# Substitutions in a minibinder against an Acidimicrobiia nucleoside deaminase

Target, nucleoside deaminase: MSELSALDKRLLQMAIKVAERSVANGNLPFGALLADPEGNVLLEAENSDITGKSPLNHAEINLMRMAVESLAPEQITRATLYTSCEPCAMCAGAMYWGGINRMVYGMSEHHLLQYTGAHKLNPTMKGVGCRIVLHSGERTIEVSGPHLAEESSEIHRHYWLNH

Starting minibinder, 87 residues: MNYSAKAQEAVRLLRRVIAAESDKEWLARYAEVQEHMEGMTPGDLRDARELVAEVEDPDEREEMHEVLMEAAAQNPNLREEWDSYFQ

The site centres on target H110. Binder helix 4 runs past it, contacting the target loops around S108, G127 and P146. Helix 5 meets target H110, L113 and K126, while helix 2 rests against target R131, I132 and H135. All structures and outcomes here are computed, with none measured experimentally. Each variant is compared with the parent sequence, the best design up to that point.

## E66K

Binder E66 hydrogen-bonds to target H110 and lies near the like-charged target E86. In this binder, E66K sharply reduces predicted binding. No reliable complex emerges, suggesting that lysine fits poorly despite the nearby acid.

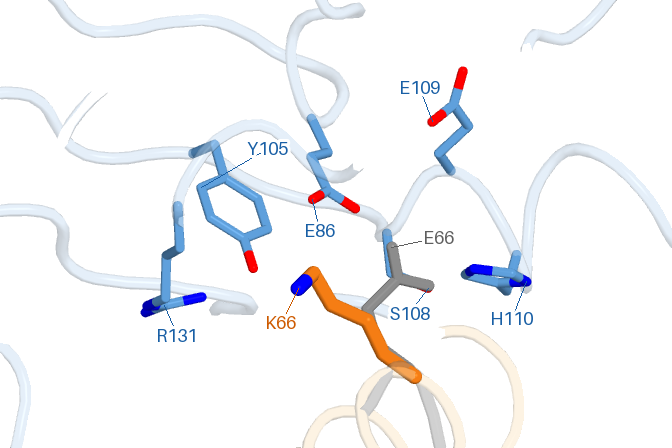
E66K near target E86, S108 and H110, with the old side chain gray, the new one orange and target residues blue. Here and below, any dashes link polar atoms that lie close in one sampled model; the text counts only contacts that most of the models share.

## E62S

Binder E62 hydrogen-bonds to target S108 and H111 and lies against target P146 and A149. With E62S, the target is expected to find the binder a far looser partner. The binding mode becomes uncertain; serine is probably too short to maintain those bonds.

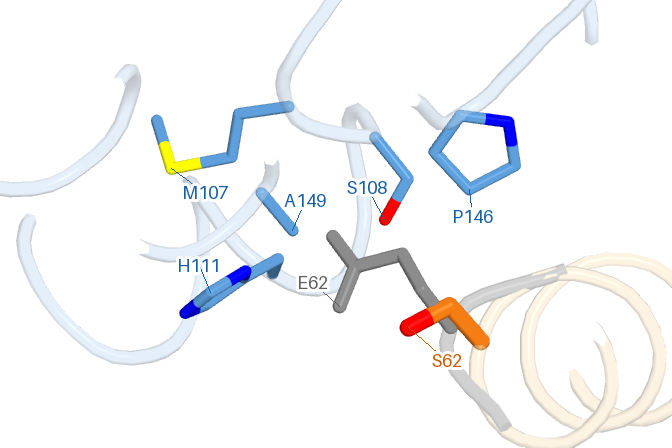
E62S beside target S108, H111, P146 and A149.

## E62Y

E62Y puts an aromatic ring in the same niche by target S108 and H111. The variant's modelled engagement fades markedly. Its placement is unresolved, plausibly because tyrosine is bulky and lacks the carboxylate.

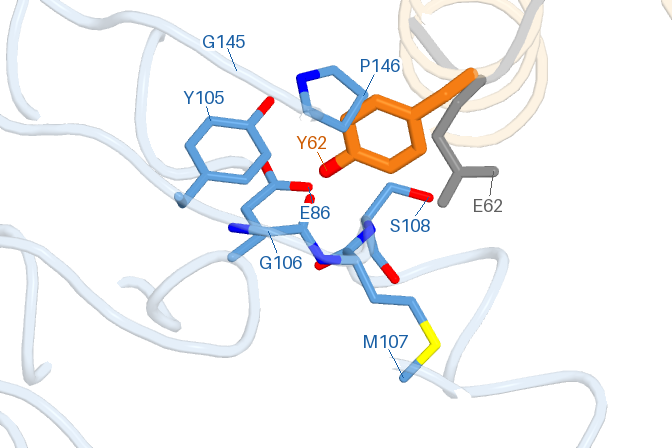
E62Y laid onto the parent's pose, near target M107, S108 and P146.

## A19Q+D23I

Binder A19 only grazes target M1, whereas D23 hydrogen-bonds to target H135. By the model's reckoning, A19Q+D23I binds much more weakly than the parent sequence. No dependable contacts are available. Isoleucine cannot make the aspartate's bond, but either substitution could be responsible.

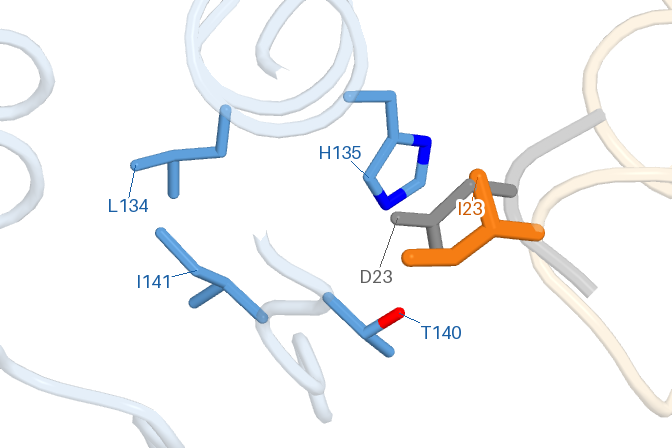
D23I near target H135 and I141.

## D59W+E63Q

Binder D59 hydrogen-bonds to target H147, and E63 forms a salt bridge with target R131. With D59W+E63Q, predicted binding goes down steeply. The complex is poorly defined; lost charge, added bulk or both may be the cause.

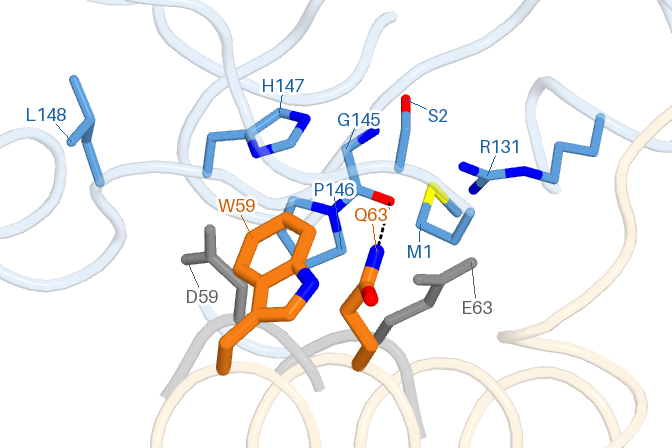
D59W+E63Q near target R131, P146 and H147.

## E62V

E62V replaces the glutamate bonded to target S108 and H111 with a branched hydrophobic residue. Computed engagement is greatly reduced relative to the parent sequence. The binder finds no convincing position, consistent with a need for side-chain hydrogen bonds here.

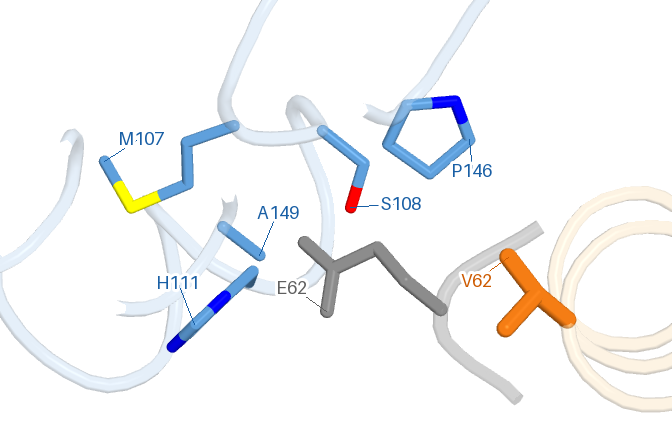
E62V beside target S108, H111 and P146.

## W82Y

Binder W82, on helix 5, lies against target H110, L113 and K126. In this binder, W82Y strongly boosts predicted binding. Tyrosine gives up L113 but still touches H110 and K126, and it adds a hydrogen bond to H110. A smaller ring with a hydroxyl probably suits this partly polar patch. W82Y is carried forward.

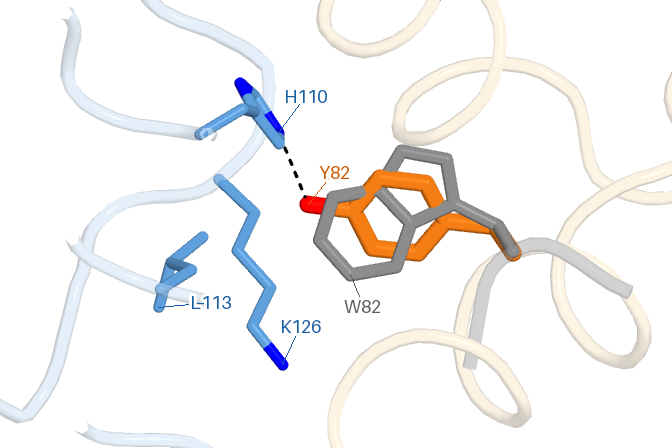
W82Y among target H110, L113 and K126.

## E62D

E62D shortens the acid that bonds to target S108 and H111. The target is predicted to find this variant a tighter partner. Aspartate keeps the same contacts, perhaps with less flexibility. Elsewhere, binder D23 gains a salt bridge to target R131 and a bond to the target V143 backbone, while binder W26 and Y30 leave target I132. The benefit may therefore involve a wider adjustment. E62D joins the parent sequence.

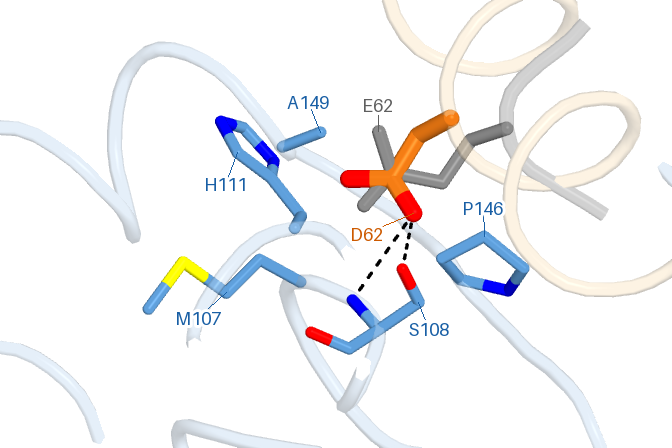
E62D beside target S108, H111, P146 and A149.

## A20M

Binder A20, in a loop, now shares a backbone hydrogen bond with target M1. The A20M variant's modelled engagement falls considerably. Methionine makes no lasting target contact, and binder D23 loses its salt bridge to target R131, suggesting that the larger residue shifts the loop and adjoining helix.

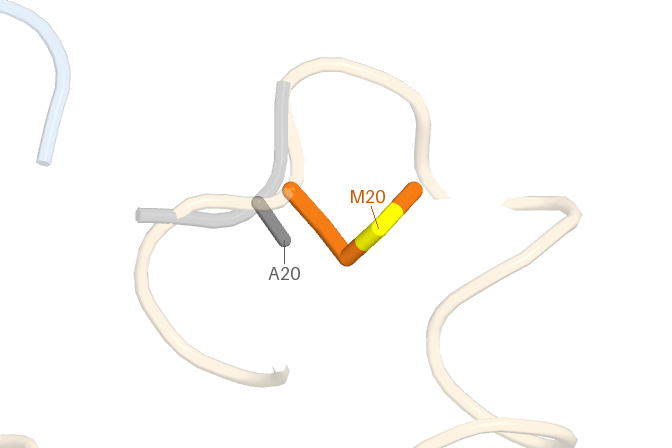
A20M, with no target residue close enough to be drawn.

## M69H

Binder M69, on helix 4, leans on target H110. By the model's reckoning, M69H binds about as well as the parent sequence. Histidine keeps that contact and may cover a similar surface. The parent retains methionine.

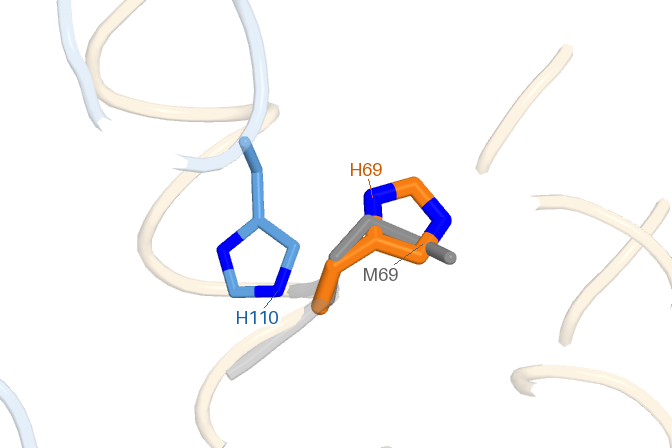
M69H against target H110.

## M69T

M69T places a short, β-branched residue at the same contact with target H110. Predicted binding goes down substantially. Threonine still touches H110, so the local contact does not explain the drop. Binder D23 loses its bonds to target R131 and V143, however, hinting at altered seating.

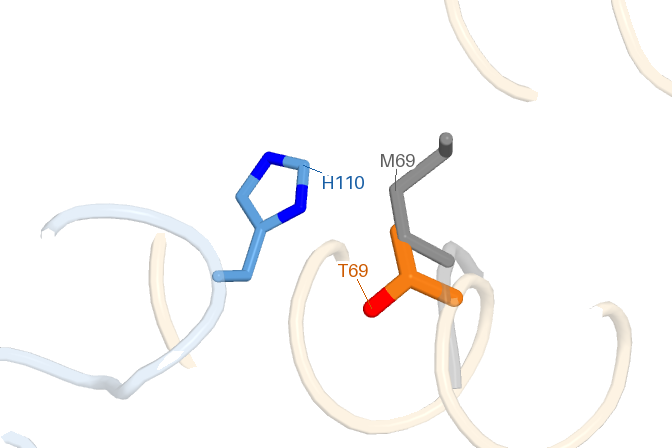
M69T against target H110.

## F86D

Binder F86, near the C-terminus, covers target H110 and L113. With F86D, computed engagement is far below that of the parent sequence. Aspartate still touches L113 and forms a salt bridge with target K126, but leaves H110. The ion pair apparently cannot replace aromatic packing.

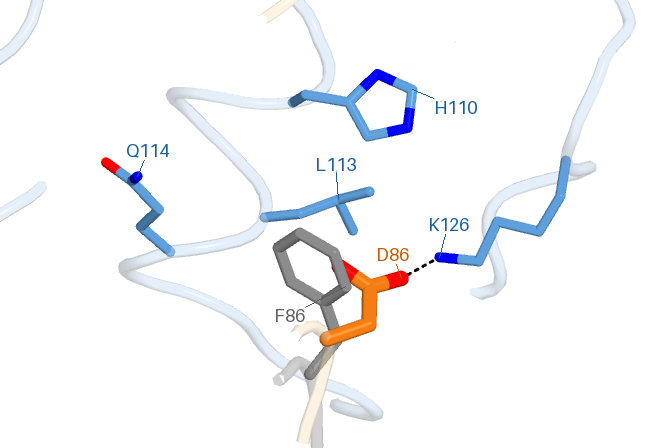
F86D near target H110, L113 and K126.

## E66T

Binder E66 bonds to the backbone and side chain of target H110, close to the acidic target E86 and E109. In this binder, E66T reduces predicted binding. Threonine bonds to target S108 instead, and binder E70 loses its bond to the target V128 backbone. The branched side chain may disturb how helix 4 sits.

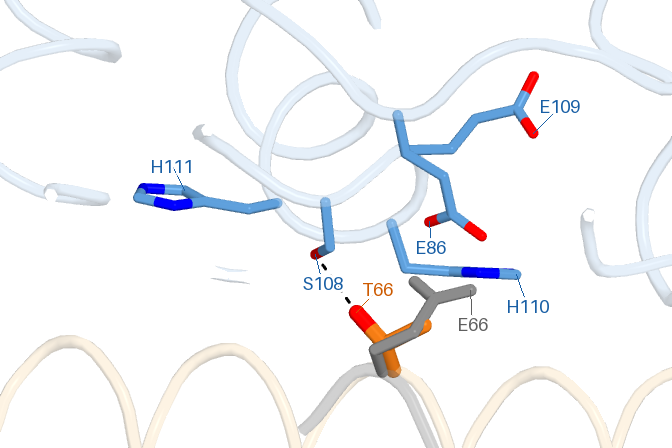
E66T among target E86, S108, E109 and H110.

## P58T

Binder P58, early in helix 4, touches target E150. With P58T, the target is expected to find the binder a much looser partner. No trustworthy arrangement results; proline's rigidity may help shape the start of this helix.

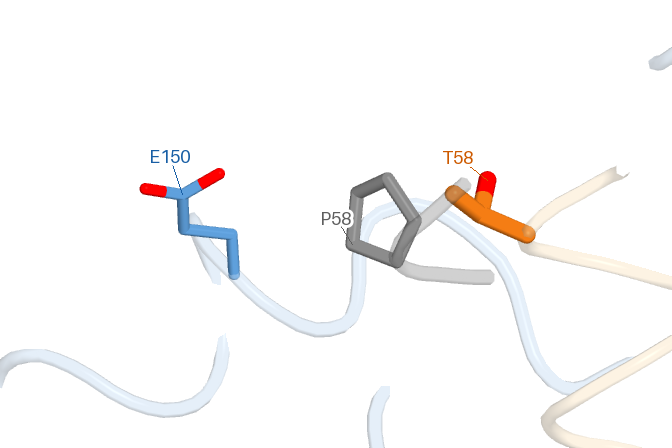
P58T beside target E150.

## D62P

D62P replaces the aspartate bonded to target S108 and H111. The variant's predicted engagement fades severely. Its docking is uncertain, probably because proline both removes the carboxylate and distorts helix 4.

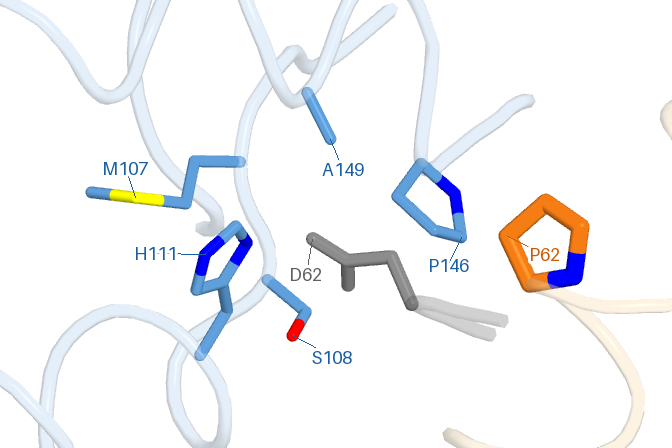
D62P near target S108, H111 and P146.

## Q34R+E66S

Binder Q34, on helix 2, has no persistent target contact, while E66 bonds to target H110 near target E86 and E109. By the model's reckoning, Q34R+E66S is a stronger binder than the parent sequence. R34 also lacks a lasting contact, and S66 only brushes target E86, S108 and H110. Serine may relieve charge repulsion without threonine's branching or lysine's length, but neither substitution is tested alone. Both are carried forward.

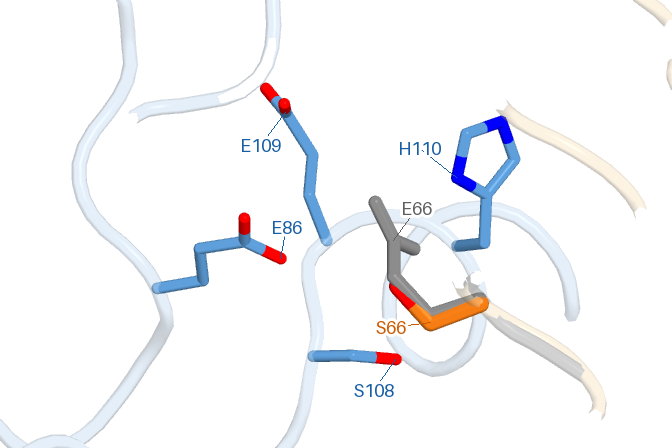
E66S among target E86, S108, E109 and H110.

## H65K+E70I

Binder H65 touches target H110 and Q114, and E70 hydrogen-bonds to the backbone of target G127, V128 and G129. With H65K+E70I, predicted binding drops steeply. K65 keeps only H110, and I70 merely rests on G127. Losing the backbone bonds is a plausible cause, although the lysine may contribute.

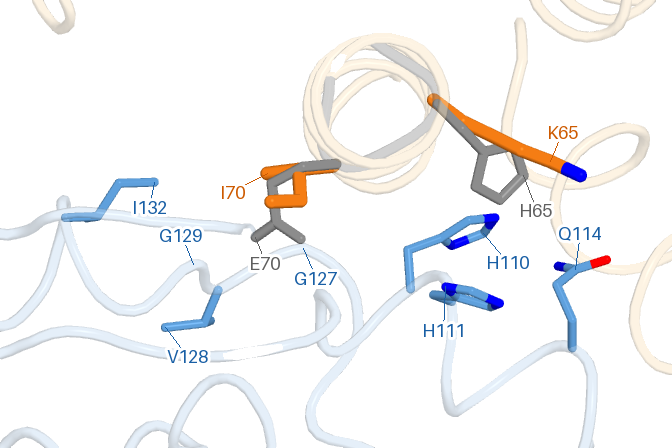
H65K+E70I near target H110, Q114, G127, V128 and G129.

## W82Y+E62D+Q34R+E66S

The best design combines these substitutions and is predicted to bind far better than the start.

Final sequence: MNYSAKAQEAVRLLRRVIAAESDKEWLARYAEVREHMEGMTPGDLRDARELVAEVEDPDERDEMHSVLMEAAAQNPNLREEYDSYFQ

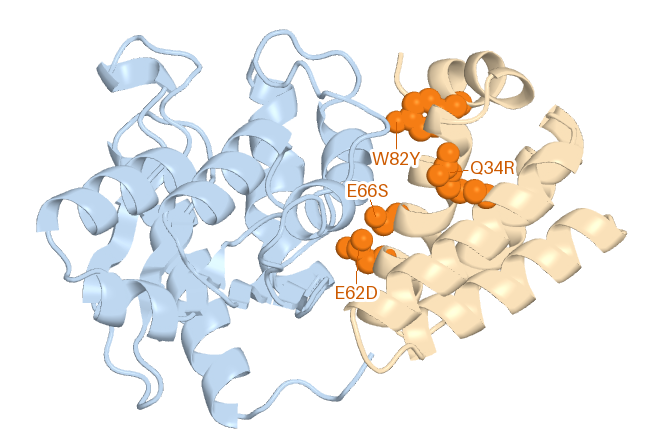
The final complex, with the target pale blue, the binder pale orange and side chains that differ from the start as orange spheres.

## What the target wants from a binder

The predictions favor polar anchors on helix 4. Binder position 62 needs a carboxylate, preferably aspartate, for target S108 and H111. Glutamate at 70 appears to suit the target G127–G129 backbone, although the evidence for it, and for the acids at binder 23, 59 and 63, comes from paired substitutions.

Around target H110, the favored binder residues are tyrosine at 82, phenylalanine at 86, and methionine or histidine at 69. A small, neutral serine suits 66, at least alongside R34.

The predictions argue against removing the acid at 62, placing lysine at 66 or threonine at 58, 66 or 69, enlarging A20 to methionine, or trading the ring at 86 for aspartate.